The target is a protein adenylyltransferase from Methanocorpusculaceae.

Target sequence: MSIRQTVLETLEHEYPYLQERFGLVQLRLFGSVSRGEDSEESDIDLLYIFKPEYETYQNLFALHEYLTELFGRKVDLVSEEWSGERFLSVVLQDAVTCSAGGMA

Starting nanobody binder, numbered sequentially along its chain: QVQLVESGGGLVQAGGSLRLSCAASGYTSSIGAYGWYRQAPGKERELVAGIDRDTGKTYYADSVKGRFTISRDNAKNTVYLQMNSLKPEDTAVYYCAAIALGDIISFYWGQGTQVTVSS

Predicted starting complex, target first:
């Protein structure tokens, strides 16, 4: 049973807060959950970009803790800025991007 | 994979001190930062102190500034939390944490150590 819809609805509701509190420029769901191929043991995979002044280990600890608590399961964070272009071109095909007006 | 093992917790009277230690093992070269978290009963887990492994830059929650000191010994792969002027409000399970850098940013946690501050 996929958690895809639940995760998307939660991200849509939470994204304005996440953006304000953690200084996110971008947050995208990718991986098995984004494709609806997840199991009960699947991690939630997220690509992130922070505003420059939010690029700190303190903020990264805080974001990870918040998201883990929010979803009640393990969250994997991947820096979009540190990812290679080939990796991004593959994962972005199925990724769902957060925005103020919803998920796309 | 990184493993973290805490020690040094216990019972102490208000105004007293404790020193927590956390030994890291495994793929420790990937560690970018250490943190100490605490969770009191009925409360959310909170980041108490953090330290950049390479630069030694520190962070402290306002509630512990001036009383707690985080430090690390990279040769021993160990992080410490010196806790002075302890208050009953500091009673919690304290967790060592680490951020390991890689394609996926990995977060590791110790088992926790109980700190109890009696009045």
């Amino acid at each position: 049973m996929s958690i895809r819809q639940t995760v998307l609805e939660t991200l849509e509701h939470e994204y304005p807060y996440l953006q304000e509190r953690f200084g996110l420029v971008q947050l995208r769901l990718f991986g098995s959950v984004s494709r609806g191929e997840d199991s009960e043991e699947s991690d939630i995979d997220l690509l992130y970009i922070f505003k420059p002044e939010y690029e700190t280990y303190q903020n990264l600890f805080a974001l990870h803790e918040y998201l883990t608590e929010l979803f009640g399961r393990k969250v994997d964070l991947v820096s979009e800025e540190w990812s290679g272009e080939r990796f991004l071109s593959v994962v972005l095909q199925d990724a769902v991007t957060c925005s103020a007006g919803g998920m796309a | 994979q990184v493993q973290l093992v805490e020690s040094g917790g216990g019972l102490v009277q208000a105004g007293g001190s404790l020193r927590l230690s956390c030994a890291a093992s495994g793929y420790t070269s990937s560690i970018g930062a250490y943190g100490w978290y605490r969770q009191a009963p009925g409360k959310e887990r909170e980041l108490v102190a953090g330290i950049d492994r390479d630069t030694g830059k520190t962070y402290y929650a306002d509630s512990v500034k001036g009383r707690f000191t985080i430090s690390r010994d990279n040769a021993k792969n160990t992080v410490y939390l010196q806790m002075n002027s302890l208050k009953p409000e500091d009673t919690a399970v304290y967790y060592c944490a680490a951020i390991a850098l890689g394609d996926i940013i990995s977060f590791y946690w110790g088992q926790g150590t109980q700190v109890t501050v009696s009045s």

All structures and binding effects described here are computed, not measured.

## Design 1: Asp103→Asn

The substitution Asp103→Asn, in the binder's CDR3 loop, is predicted to diminish binding. The aspartate only grazes target Val78, while the neutral asparagine rests against target Phe87. Nearby, binder Leu101 loses its contact with target Tyr57, so the new contact may come at the price of a shifted loop. The starting nanobody remains the template, the best design so far and the one that receives the next substitutions.

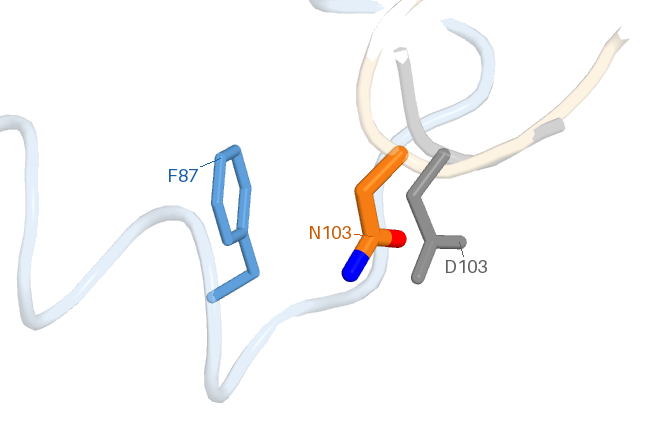
Asp103→Asn beside target Phe87, with the old side chain in gray, the new one in orange and the target in blue. Here and below, any dashes link polar atoms that lie close in one sampled model; only those that persist from model to model count as bonds in the text.

## Design 2: Gly32→Tyr and Asp103→Asn

Combining Gly32→Tyr in CDR1 with Asp103→Asn gives a design that scores far below the template. Gly32 lightly touches target Tyr57 in the template, but the variant cannot be placed reliably on the target. Since Asn103 alone costs less, the tyrosine probably adds to the penalty in this sequence.

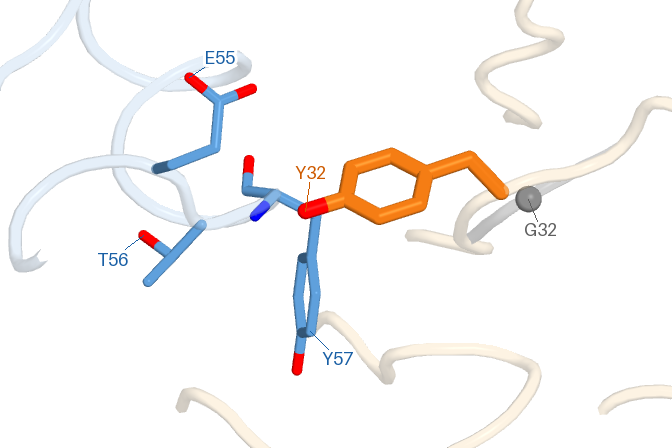
Gly32→Tyr with target Glu55, Thr56 and Tyr57.

## Design 3: Gly32→Tyr and Ile104→Pro

With Gly32→Tyr and the CDR3 substitution Ile104→Pro, the nanobody is much less likely to bind, by the model. Ile104 lies against target Asp76 in the template, and the variant yields no dependable complex for comparison. Removing a glycine and adding a proline both restrict the backbone, but their effects cannot be separated here.

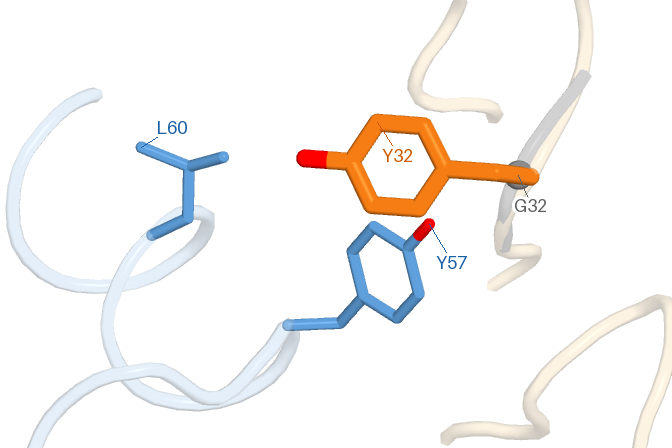
Gly32→Tyr overlaid on the template's pose, near target Tyr57 and Leu60.

## Design 4: Phe107→Glu

Phe107→Glu, in CDR3, is expected to hurt binding severely. The phenylalanine ring nestles among target Leu60, Phe61, His64 and Leu77, and with glutamate no convincing binding arrangement emerges. A likely reason is that this largely nonpolar patch offers little to repay the cost of stripping water from a carboxylate.

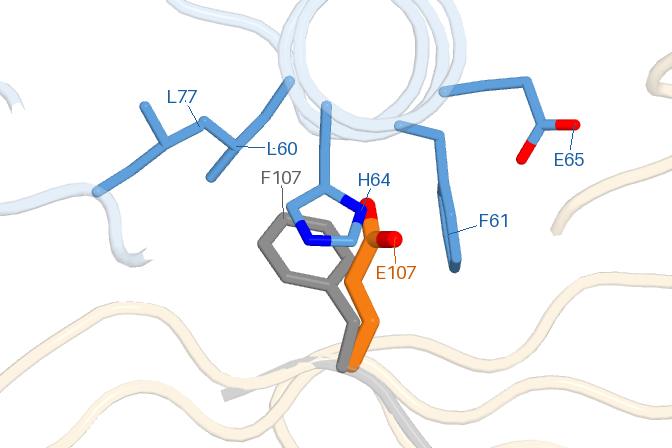
Phe107→Glu overlaid on the template's pose, with target Leu60, Phe61, His64, Glu65 and Leu77.

## Design 5: Gly35→Leu and Asp103→Asn

Gly35→Leu in CDR1, together with Asp103→Asn, is predicted to stabilize the complex. Gly35 hardly reaches target Phe61, whereas leucine presses against the ring. Asn103 only skims target Leu77, Val78 and Ser79. Binder Trp109 gains contact with target Phe61 and Glu65, and binder Glu44 no longer sits near the like charge of target Glu69, though binder Ile99 loses target Leu60.

Because Asn103 alone is unfavorable, the credit probably belongs to Leu35, which appears to fill space that glycine leaves empty. Both substitutions enter the template.

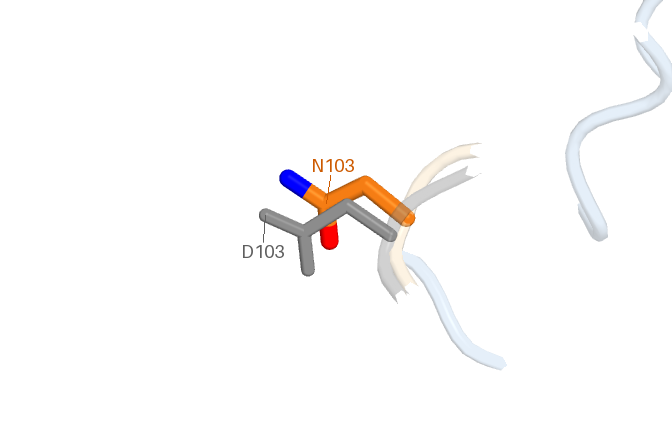
Asp103→Asn, with no target residue near enough to show.

## Design 6: Asn103→Tyr and Ile105→Val

The CDR3 pair Asn103→Tyr and Ile105→Val scores below the new template. Tyr103 reaches target Phe87. Val105 keeps the main-chain hydrogen bond with target Leu77 and the contact with target Leu60, but leans on Leu77 in place of target Tyr48. The shorter side chain may fill this site less well, although either substitution could be responsible. Neither is kept.

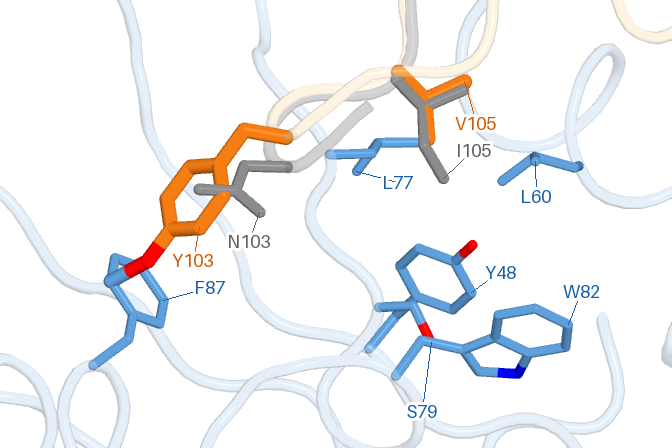
Ile105→Val and Asn103→Tyr among target Tyr48, Leu60, Leu77, Ser79, Trp82 and Phe87.

## Design 7: Gly32→Tyr and Lys57→Asp

Gly32→Tyr, this time with Lys57→Asp in CDR2, is predicted to boost binding. Tyr32 settles against target Tyr57, which glycine scarcely touches. Binder Lys57 has no lasting contact, but Asp57 hydrogen-bonds through its backbone to that same target tyrosine. So do binder Gly50 and Ile51, while binder Leu35 now packs against it too.

Both substitutions join the template, with their individual shares unknown. The contrast with designs 2 and 3 suggests that the value of Tyr32 depends on its surroundings, perhaps on Leu35, Asp57 or both.

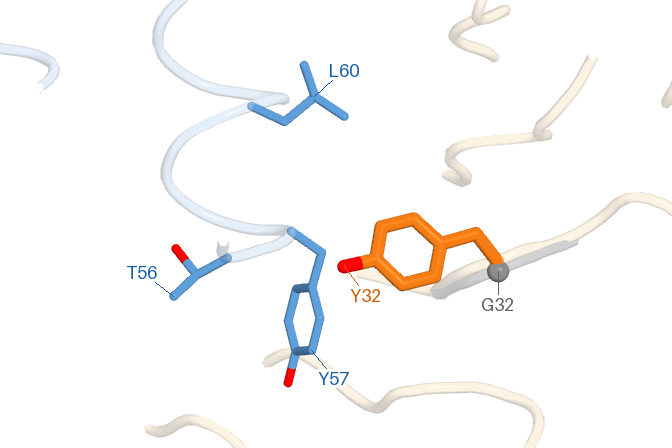
Gly32→Tyr with target Thr56, Tyr57 and Leu60.

## Design 8: Phe107→Gly

Phe107→Gly is predicted to destabilize the complex greatly. Glycine removes the ring that covers target Leu60, Phe61, His64 and Leu77, and the binder's position becomes uncertain. Unlike glutamate in design 4, glycine brings no charge, so the missing ring is the simplest explanation for both results.

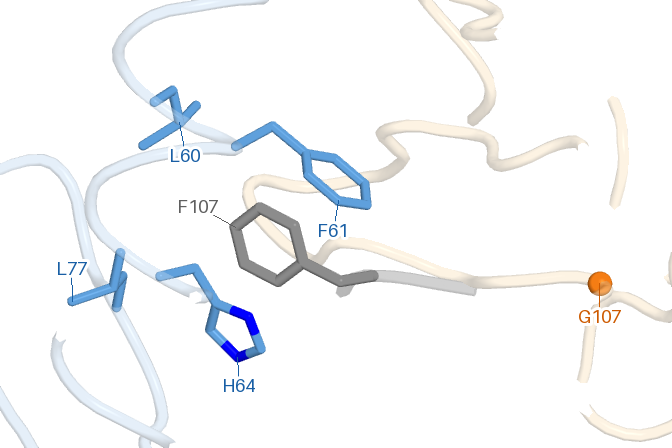
Phe107→Gly overlaid on the template's pose, with target Leu60, Phe61, His64 and Leu77.

## Design 9: Gly50→Leu

By the model, Gly50→Leu in CDR2 leaves the nanobody far less likely to bind. The backbone of Gly50 hydrogen-bonds to target Tyr57, and the leucine variant finds no well-defined fit. Such a close approach may leave no room for a side chain. The exchange that seems to fill a gap at binder position 35 would then cause crowding here.

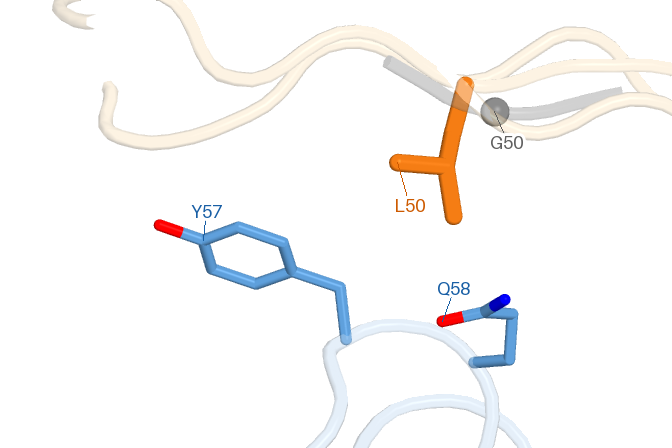
Gly50→Leu next to target Tyr57 and Gln58.

## Design 10: Ser106→Asp

Ser106→Asp, in CDR3, is expected to help binding. Neither residue makes a persistent contact with the target, and the only other change is that binder Ile105 stops packing against target Leu77. The contacts do not explain the gain. Asp106 is carried forward in the template.

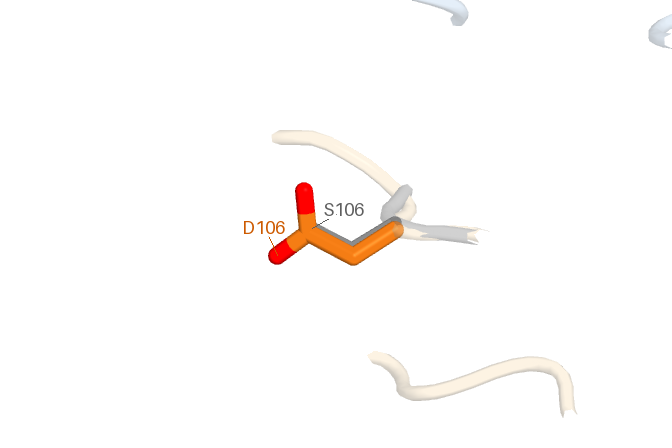
Ser106→Asp, with no target residue close enough to appear.

## Design 11: Ile51→Phe and Phe107→Tyr

A design with Ile51→Phe in CDR2 and Phe107→Tyr in CDR3 scores far below the template. Beforehand, the Ile51 backbone bonds to target Tyr57, and Phe107 rests on target Leu60, Phe61 and His64. Afterward, there is no trustworthy complex to inspect. A bulkier residue 51 could distort CDR2, or the added hydroxyl at 107 could be awkward to bury, and the pair does not distinguish these possibilities.

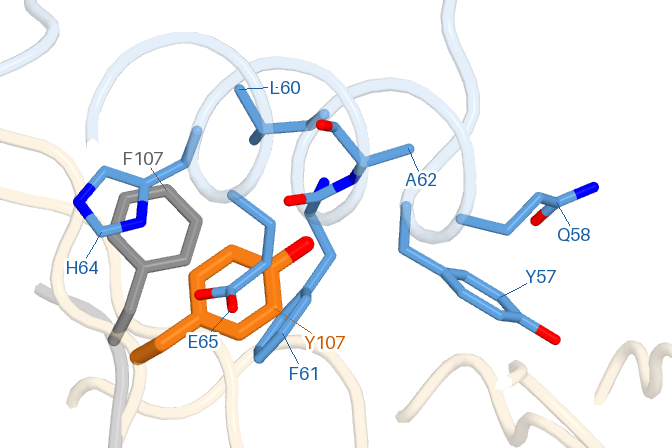
Phe107→Tyr overlaid on the template's pose, with target residues including Leu60, Phe61, His64 and Glu65.

## Design 12: Ile104→Pro

On its own, Ile104→Pro makes the nanobody more likely to bind, by the model. Proline keeps isoleucine's contact with target Asp76. Binder Asn103 now sits against target Val78, and the binder's framework residue Arg45 forms a salt bridge with target Glu65. Proline's ring may hold CDR3 in a shape that suits the target strand.

Pro104 becomes part of the template. It also appears in design 3, a reminder that a poorly scoring pair does not rule out each of its members.

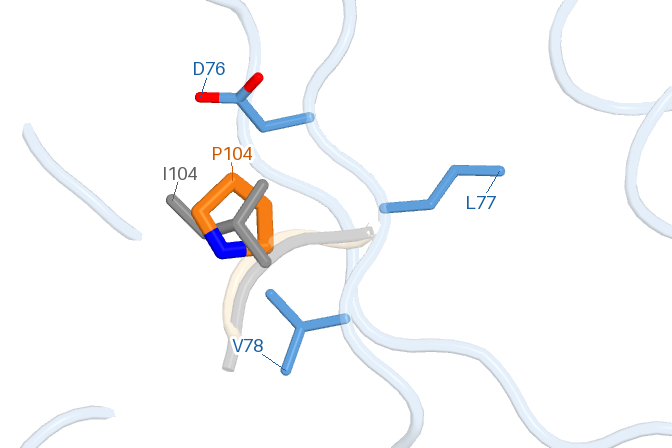
Ile104→Pro alongside target Asp76, Leu77 and Val78.

## Design 13: Pro104→Val

At the same position, Pro104→Val is predicted to diminish binding sharply. Valine still touches target Asp76, but binder Asn103 loses its packing against target Val78. Isoleucine, proline and valine all reach Asp76, so proline's advantage more plausibly lies in shaping the backbone than in that contact. The template keeps Pro104.

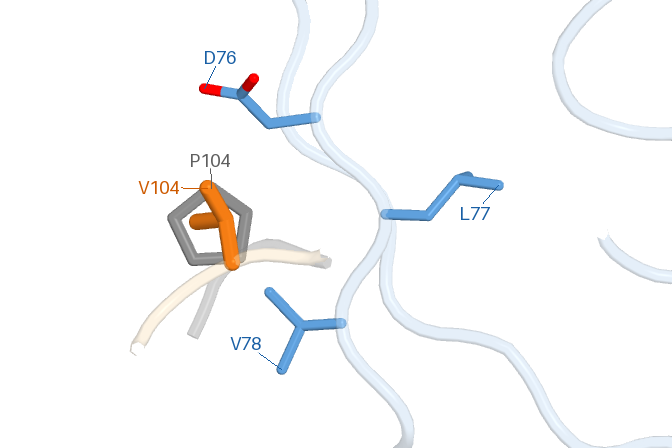
Pro104→Val alongside target Asp76, Leu77 and Val78.

## Design 14: Gly50→Ala and Tyr59→Phe

The CDR2 substitutions Gly50→Ala and Tyr59→Phe are expected to hurt binding a great deal. Both positions lose their backbone hydrogen bonds to target Tyr57, and Phe59 retains only the contact with target Gln58. Binder Ile51 and Asp57 also lose their bonds to Tyr57, and binder Leu35 no longer lies against it. A new hydrogen bond from binder Asp52 to that tyrosine apparently cannot compensate.

Adding a methyl group and removing a hydroxyl thus rearranges a whole network. Crowding at position 50 would agree with design 9, but Phe59 may contribute.

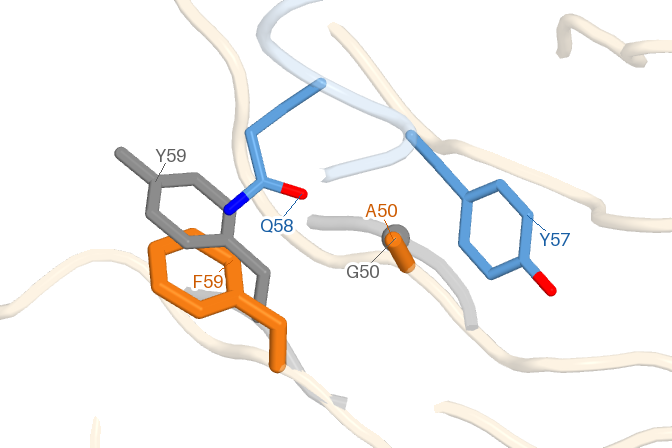
Tyr59→Phe and Gly50→Ala around target Tyr57 and Gln58.

## Design 15: Tyr32→Val and Tyr108→Phe

Tyr32→Val in CDR1 with Tyr108→Phe in CDR3 is predicted to destabilize the complex. Valine still meets target Tyr57, and either ring at 108 only brushes target Phe61. The losses are indirect: target Tyr57 gives up its contact with binder Leu35 and its bonds to the backbone of binder Gly50 and Ile51. The larger Tyr32 may help seat that ring, though this pair does not isolate its role.

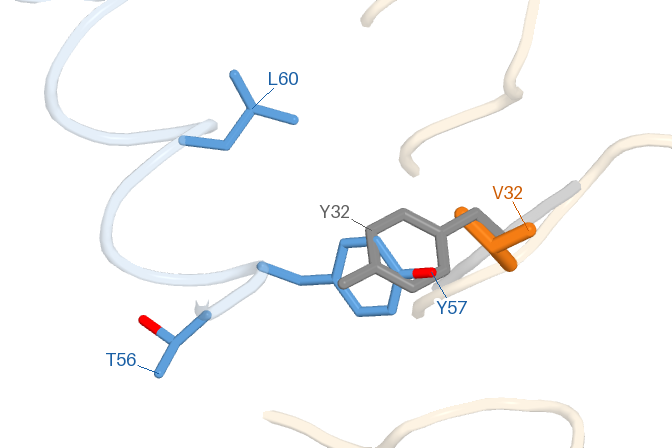
Tyr32→Val with target Thr56, Tyr57 and Leu60.

## Design 16: Ala33→Ser and Phe107→Ile

After Ala33→Ser in CDR1 and Phe107→Ile in CDR3, the model rates binding as much less likely. In the template, Ala33 touches target Tyr57, and Phe107 spans target Leu60, Phe61, His64 and Leu77. The variant has no credible placement. Isoleucine is hydrophobic but may be a poor stand-in for a flat ring, and the polar serine could also be at fault.

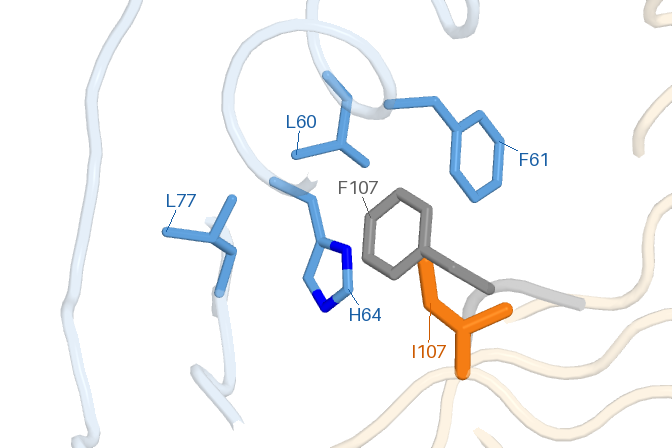
Phe107→Ile among target Leu60, Phe61, His64 and Leu77.

## Design 17: Asp52→Tyr and Ala98→Ser

Asp52→Tyr in CDR2 plus Ala98→Ser in CDR3 scores far below the template. Residue 52 still contacts target Tyr57, and residue 98 stays at the fringe of target Phe61. However, binder Asp57 and Tyr59 lose their backbone bonds to target Tyr57, and Tyr59 also stops packing against it. The bulky Tyr52 may disturb the fit of CDR2, although an effect of Ser98 cannot be excluded.

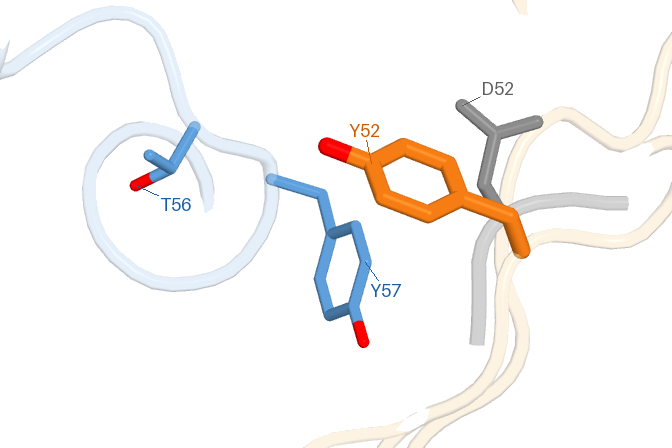
Asp52→Tyr near target Thr56 and Tyr57.

## Design 18: Thr58→Arg

Thr58→Arg, in CDR2, scores about level with the template. Both residues make only glancing contact with target Tyr57, which may be why the position accepts such different side chains. The salt bridge between binder Arg45 and target Glu65 disappears without an evident net cost. The substitution is not kept.

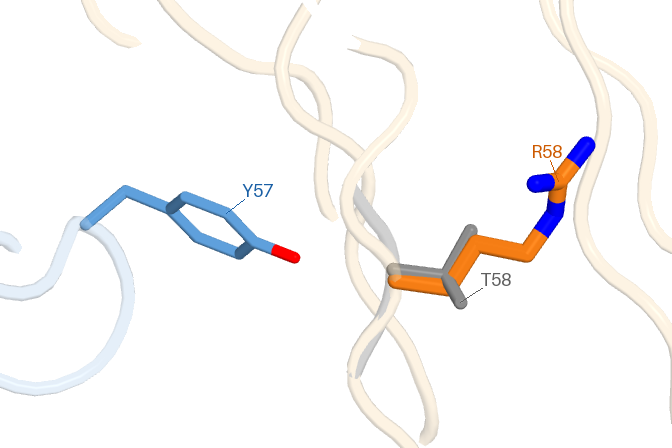
Thr58→Arg near target Tyr57.

## The resulting nanobody

Design 12 is the best overall. It scores far above the starting nanobody, and its interface is predicted with confidence. It carries Gly32→Tyr, Gly35→Leu, Lys57→Asp, Asp103→Asn, Ile104→Pro and Ser106→Asp.

Final sequence: QVQLVESGGGLVQAGGSLRLSCAASGYTSSIYAYLWYRQAPGKERELVAGIDRDTGDTYYADSVKGRFTISRDNAKNTVYLQMNSLKPEDTAVYYCAAIALGNPIDFYWGQGTQVTVSS

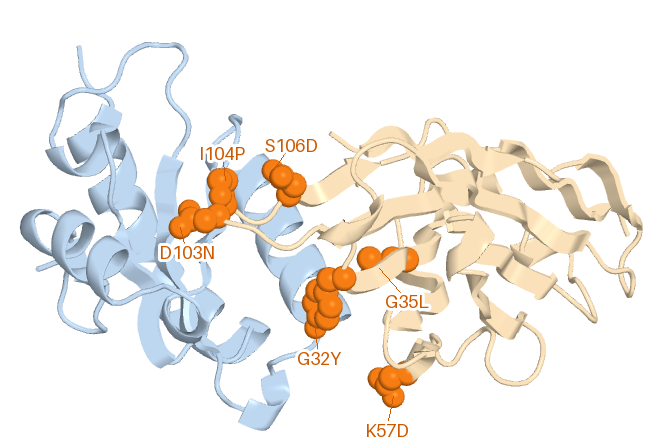
The whole final complex, with the target in pale blue, the binder in pale orange and the side chains that differ from the start as orange spheres.

## What this target wants from a binder

The predictions favor a close fit around the target's helical residues Tyr57 and Phe61. Target Tyr57 is enclosed by binder Tyr32, Ala33, Leu35, Asp52, Tyr59 and Ile99, and bonds to the binder's backbone at positions 50, 51, 57 and 59. Glycine appears best at 50, while the aromatic ring at 32 is favored only in a suitable context. Target Phe61 prefers nonpolar and aromatic partners, supplied by binder Leu35, Tyr37, Ala97, Ile99, Phe107 and Trp109.

In CDR3, the predictions favor phenylalanine at 107 to bridge the target's helix and strand, isoleucine at 105 with its main-chain bond to target Leu77, and proline at 104 beside target Asp76. Aspartate is preferred to serine at 106, for reasons the contacts do not reveal.

They disfavor replacing binder Phe107 or Pro104, adding a side chain at position 50, and combinations that loosen the backbone bonds to target Tyr57. Gaining a contact at the edge, as with target Phe87, is not enough by itself to improve predicted binding.